# Recognizing a STAS domain with a helical minibinder

The STAS domain-containing protein of *Phytohabitans houttuyneae* poses a mixed problem: a binder must cover hydrophobic side chains and glycine-bearing helix while accommodating nearby carboxylates, which are costly to bury.

Target sequence: MIFSHQVRKTPDAVQVLLSGEIDLAVKKELHDVLHDVVAASPTVTEVDLREVTFLDCTGIGELVGAYLDARRRGQILIVTRPQAFVREVLDLVNTLTLLTSRPAALVGGDVQTRAPSPCP

Starting binder, 71 residues: SEVLRRLVERMGRYGPEEAAEVMMDLIEKNPALSPEAKRALLEVARKSKGEFDEETAEEIFEAFLRALRQQ

In silico complex, binder last:
Amino acid sequence: MIFSHQVRKTPDAVQVLLSGEIDLAVKKELHDVLHDVVAASPTVTEVDLREVTFLDCTGIGELVGAYLDARRRGQILIVTRPQAFVREVLDLVNTLTLLTSRPAALVGGDVQTRAPSPCP
Amino acid sequence: SEVLRRLVERMGRYGPEEAAEVMMDLIEKNPALSPEAKRALLEVARKSKGEFDEETAEEIFEAFLRALRQQ
């Protein structure tokens, strides 16, 4: 399956939909897409893996790197819908919980501890 | 261990220096590893770069997984 990506902006987030196989051959494209989305400073970036059929150490490194970059900037990056094999890969290296967990509160200029909104 | 086998097999198709670099990047970025574990694993991966074949990748990956469990 050939690698591809789509970026879609919604009122609540930027969604990056990834498809196909992620390995060294697509490292530059994946890095650039994730870096550009995070650099645009959305409050939330969703990286949707529902159509990703293979992920190796290259892909894990790029996802964790983007997560850490977003975290340094006060943003939230969340991986969603890892399927069968991909989910097992992320779990094997102890990154599944890190990448798929939703923070209790959004990070922003007006985050408050009293209310459960404005993010899920 | 079919997940590990598939990861190692794909990495075996890379050139040995590229495979070592990918493994080193994975180790470096993993927040669950202690600094000591990272240092030890990175040294092994670096020394293996010219000989980073499927067997070497499997051995380093297994050491990486053991280090994750020792937390």

All structures and outcomes here are computed predictions, untested by experiment. Each trial alters the best design so far, and its swaps are carried forward only if they improve on it.

## The loop beside target L24

Trial 1 combines Y14Q, A32L and F61L. Binder Y14 rests on target L24 and hydrogen-bonds to its backbone and to target D56; A32 grazes target N94, and F61 covers target C57 and V93. For this binder, the swaps greatly hinder predicted binding. No reliable pose emerges, perhaps because two aromatic rings are lost.

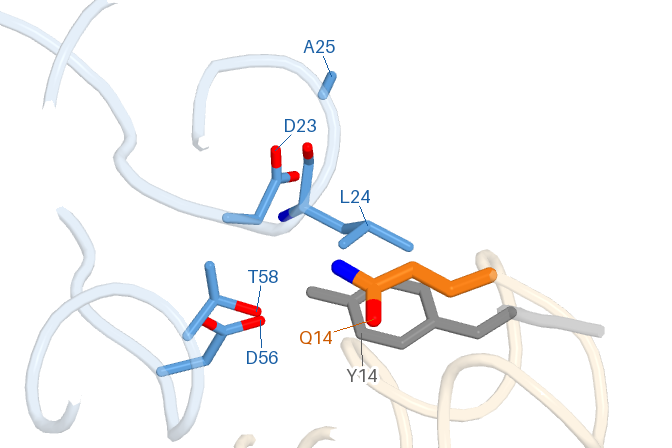
Y14Q overlaid on the earlier pose, with the old side chain gray, the new orange, and target residues including L24 and D56 blue. These views use one predicted model apiece and draw its polar contacts as dashes; some don't hold up in repeat predictions, and the text doesn't count them.

Trial 2 makes Y14N and A32H in the same loops, plus M23I, where methionine skims target C57. Relative to the best design so far, predicted binding deteriorates sharply. The placement is uncertain; asparagine may cover target L24 poorly.

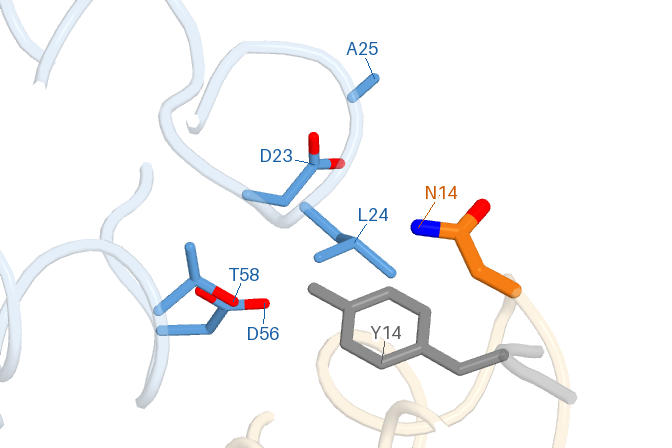
Y14N overlaid on the earlier pose, near target L24 and D56.

## The helices around target C57

Trial 3 brings D25I, L26R and F61Q. Binder D25 brushes target G61, L26 lies against target C57 and I60, and F61 shares that cysteine. The set is predicted to be highly unfavorable for binding. No pose is dependable, plausibly because polar groups enter a hydrophobic patch.

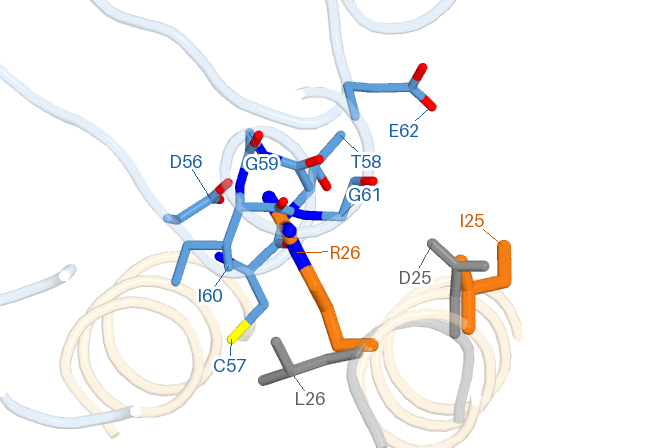
L26R and D25I overlaid on the earlier pose, near target C57, I60 and G61.

Trial 4 joins L26Y to V22S and P31M, where valine meets target C57 and T58 and proline meets target L98. As modeled, this appears to impair binding severely. Contacts are unresolved; serine may offer too little nonpolar surface, or tyrosine too much bulk.

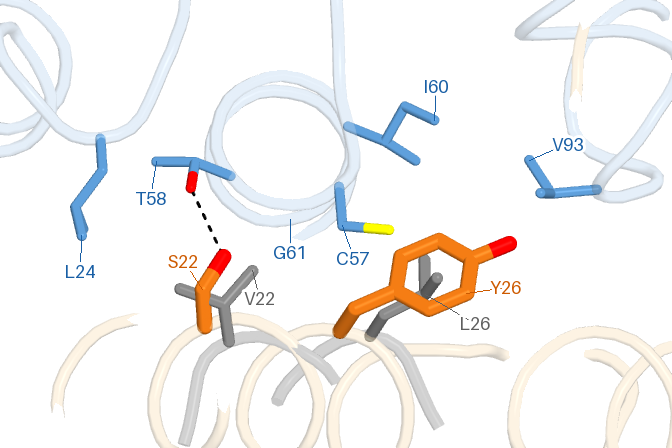
L26Y and V22S near target C57, T58 and I60.

Trial 5 tests V3I, L7A and N30G. Binder V3 touches target F85, E88 and V89, L7 touches target D56 and V89, and N30 hydrogen-bonds to the target V93 backbone. The swaps strongly hinder predicted binding. Lost packing and a lost hydrogen bond could explain the lack of a settled pose.

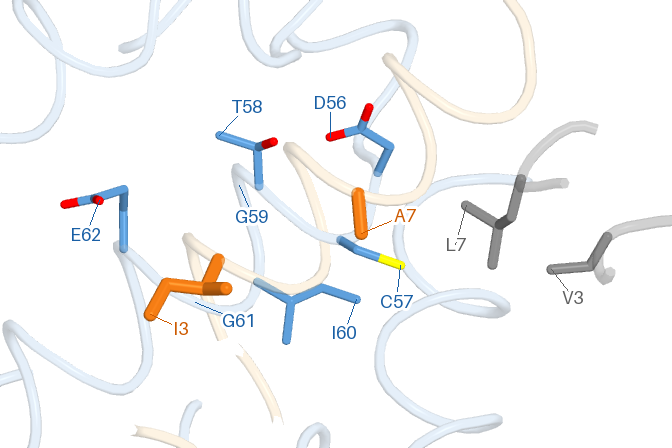
V3I and L7A overlaid on the earlier pose, with target D56 and C57.

Trial 6 combines Y14E and F61W with K29N, whose original lysine lies across target G61 and G65 and hydrogen-bonds to the former's backbone. Computed binding deteriorates steeply. No clear pose results; glutamate may repel target D56, and asparagine lacks lysine's reach.

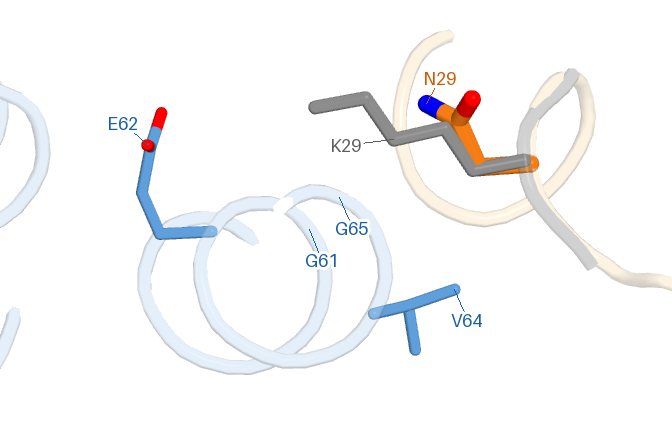
K29N overlaid on the earlier pose, near target G61 and G65.

## Binder helix 1 and the acidic rim

Trial 7 makes R10Y, K29A and F64Y. Binder R10 forms salt bridges with target E21 and D23 and leans on target F54, while F64 contacts target V93. The combination is modeled as very unfavorable for binding. Y10 meets target D23 and F54 and hydrogen-bonds to target D56, and V3 gains target L92. However, the salt bridges vanish, A29 makes no lasting contact, Y64 only grazes target L92 and V93, and F61 leaves that valine. These losses probably outweigh the gains.

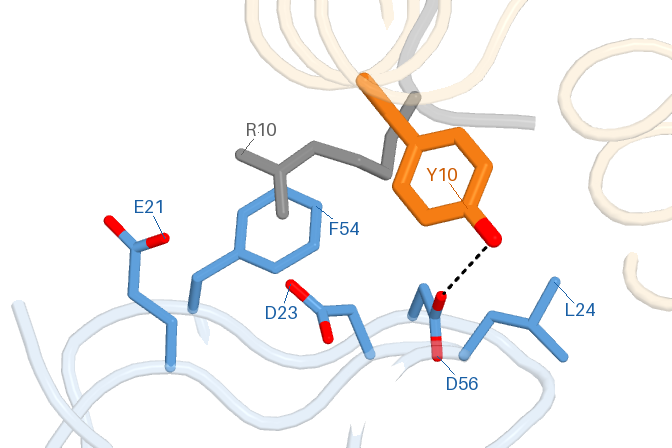
R10Y near target E21, D23, F54 and D56.

Trial 8 tries R10F, L26M and L68V; binder L68 sits against target V93 and N94. In the model, binding is greatly impaired. No trustworthy pose remains, possibly because phenylalanine cannot pair with the rim's carboxylates.

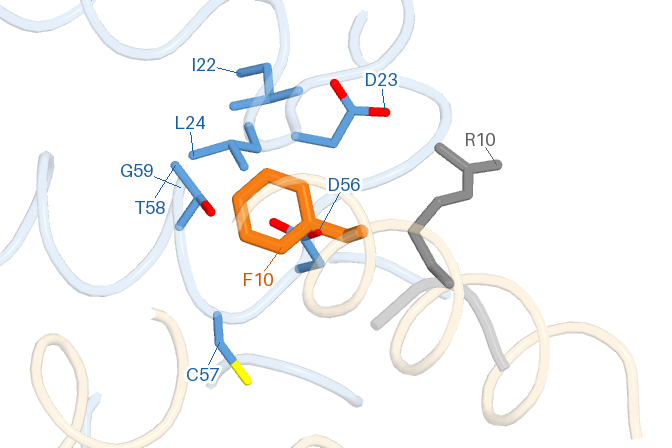
R10F overlaid on the earlier pose, near target D23 and D56.

Trial 9 introduces Y14I, L26D and L65M, the last replacing a leucine that touches target L92. For this binder, the swaps severely hinder predicted binding. The pose is undetermined, but burying aspartate beside target I60 would likely be costly.

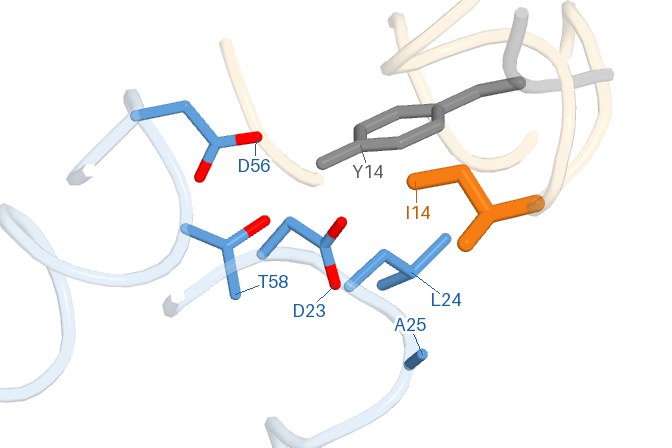
Y14I overlaid on the earlier pose, near target L24 and D56.

Trial 10 combines V3S, R6P and D25E; binder V3 and R6 both lean on target F85. Predicted binding falls far below that of the best design so far. No convincing placement appears, and proline may disrupt helix 1.

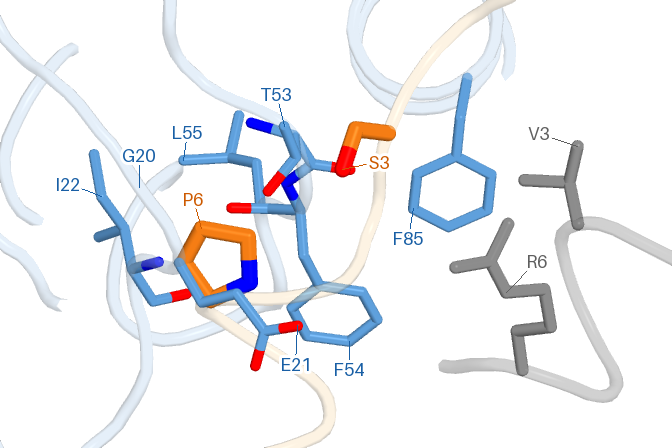
V3S and R6P overlaid on the earlier pose, with target F54 and F85.

Trial 11 revisits that pair with V3R and R6Y, adding F64Y over target V93. The set is computed to be strongly unfavorable for binding. Contacts cannot be assigned, though arginine may fit poorly in valine's small, largely nonpolar site.

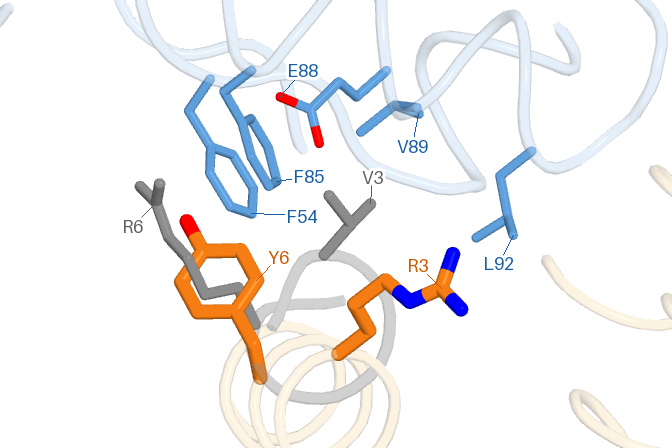
V3R and R6Y overlaid on the earlier pose, near target F85, E88 and V89.

Trial 12 makes L7W, R10H and P31A, at positions touching target V89, the acidic rim and target L98, respectively. As modeled, they impair binding greatly. The binder shifts: W7 spreads across target F54, D56, C57, I60 and V89 and hydrogen-bonds to the target L55 backbone. H10 hydrogen-bonds to target D23, and binder R13 pairs with target E21. Yet Y14 loses its hydrogen bonds and A31 makes only glancing contact, so the new interactions seem to come at the expense of the original fit.

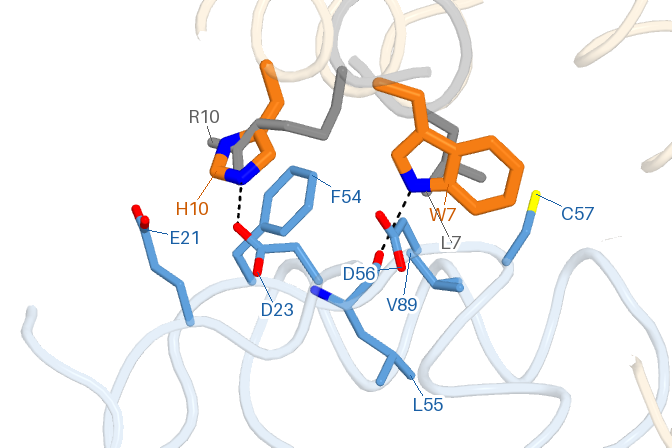
L7W and R10H near target D23, F54, L55 and V89.

## Binder helices 2 and 4 and the contact loop

Trial 13 tests R6F, V22F and D25Q, beside target F85, C57 and G61, respectively. The swaps greatly hinder expected binding. There is no assured pose; phenylalanine at position 22 may crowd target C57 and T58.

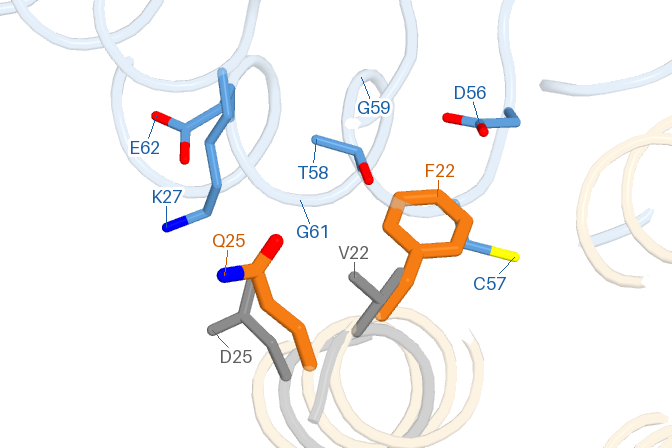
V22F and D25Q overlaid on the earlier pose, near target C57, T58 and G61.

Trial 14 combines Y14F, F64L and L65Y, replacing residues that meet target L24, V93 and L92, respectively. Predicted binding deteriorates drastically. Without a reliable pose, contacts cannot show which swap matters.

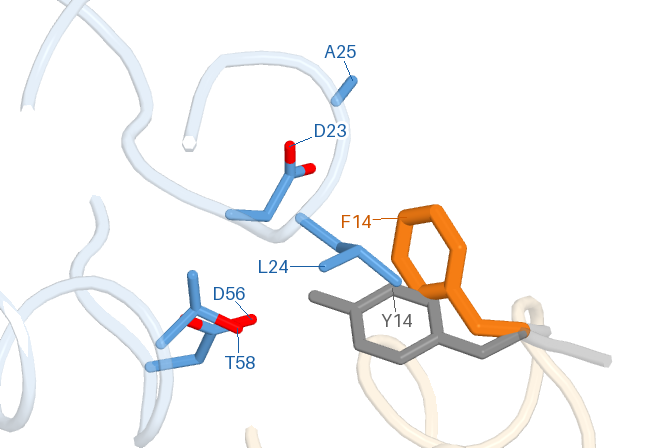
Y14F near target D23, L24 and D56.

Trial 15 brings R6M, L26R and K29H, where the old residues contact target F85, I60 and G61, respectively. The set is predicted to be very unfavorable for binding. Placement is again doubtful, and as in trial 3, arginine at position 26 may put charge on a nonpolar surface.

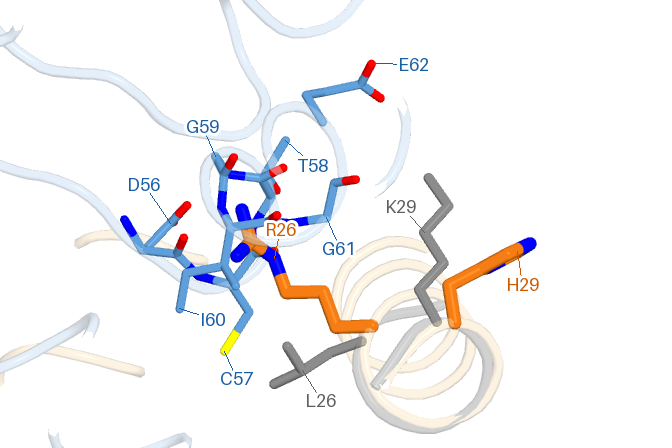
L26R and K29H overlaid on the earlier pose, near target C57, I60 and G61.

Trial 16 makes Y14F, G15P and L65I. Binder Y14 hydrogen-bonds to target L24 and D56, G15 has no lasting contact, and L65 meets target L92. As modeled, the swaps appear to enhance binding, and all are kept. F14 gives up the hydrogen bonds and lies against target D23, L24 and A25, while I65 retains target L92. Binder V22 replaces E18 against target L24, and F61 loses target V93. P15 stays clear of the target but may stiffen the loop. No swap can be credited alone, though Y14F is evidently tolerated here, which casts suspicion on F64L or L65Y in trial 14.

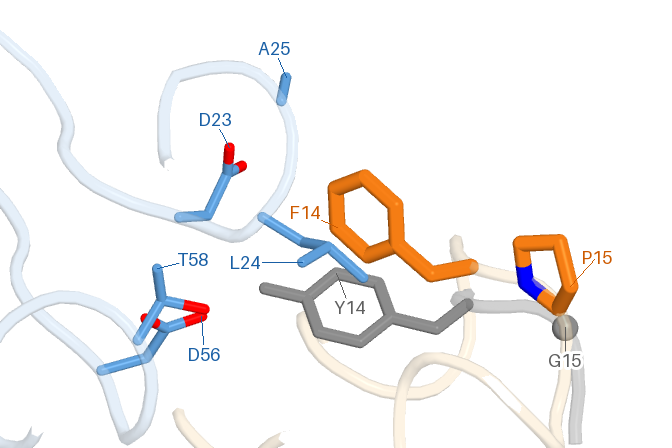
Y14F and G15P near target D23, L24 and A25.

Trial 17 adds L7V, T56V and F61M to that design. Binder L7 touches target D56 and V89, T56 has no persistent contact, and F61 now touches only target C57. Relative to the best design so far, predicted binding improves, and the swaps are kept. V7 and M61 retain their predecessors' partners, V3 gains target L92, and K29 stops packing against target G61 but keeps its hydrogen bond. Less bulk may let the helices settle, although these small contact changes do not clearly explain the gain.

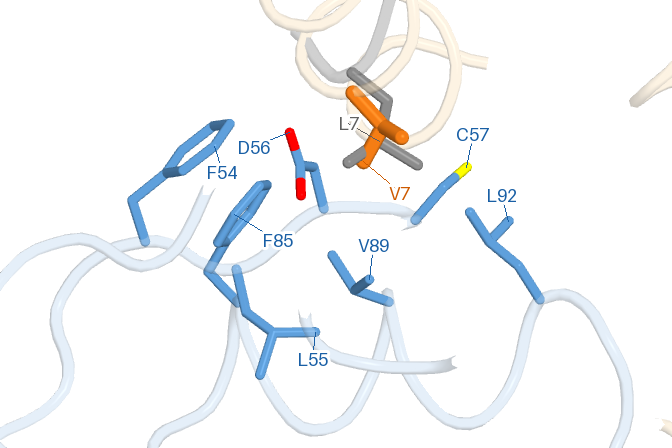
L7V near target D56 and V89.

## The whole interface

The best design overall carries L7V, Y14F, G15P, T56V, F61M and L65I, and is predicted to bind far better than the start, in a well-defined pose.

Final sequence: SEVLRRVVERMGRFPPEEAAEVMMDLIEKNPALSPEAKRALLEVARKSKGEFDEEVAEEIMEAFIRALRQQ

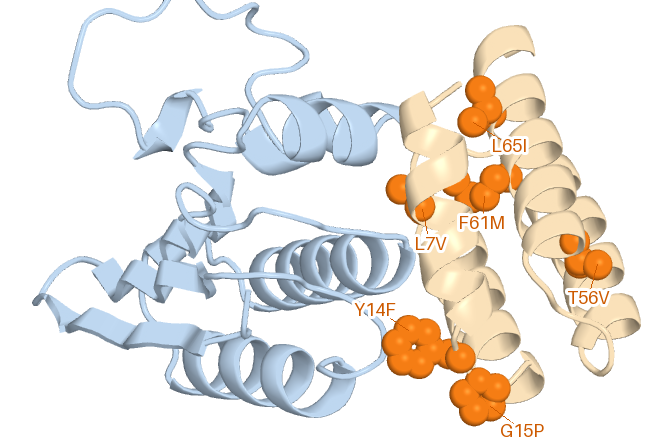
The final complex, with the target pale blue, the binder pale orange and side chains that differ from the start as orange spheres.

Because the swaps come in groups, preferences at single positions are inferences. The predictions favor compact nonpolar residues at binder positions 3, 7 and 65, against target F85, V89 and L92. They favor moderately sized hydrophobics, V22, L26 and M61, around target C57, with binder F64 and L68 over target V93. An aromatic ring at position 14, followed by proline, suits the edge at target L24.

The favored designs also keep their polar anchors: R10 against target E21 and D23, and K29 and N30 hydrogen-bonded to the target backbone. The predictions argue against losing these anchors, placing charge at position 26, putting proline inside helix 1, or adding large rings at positions 7, 22 and 65.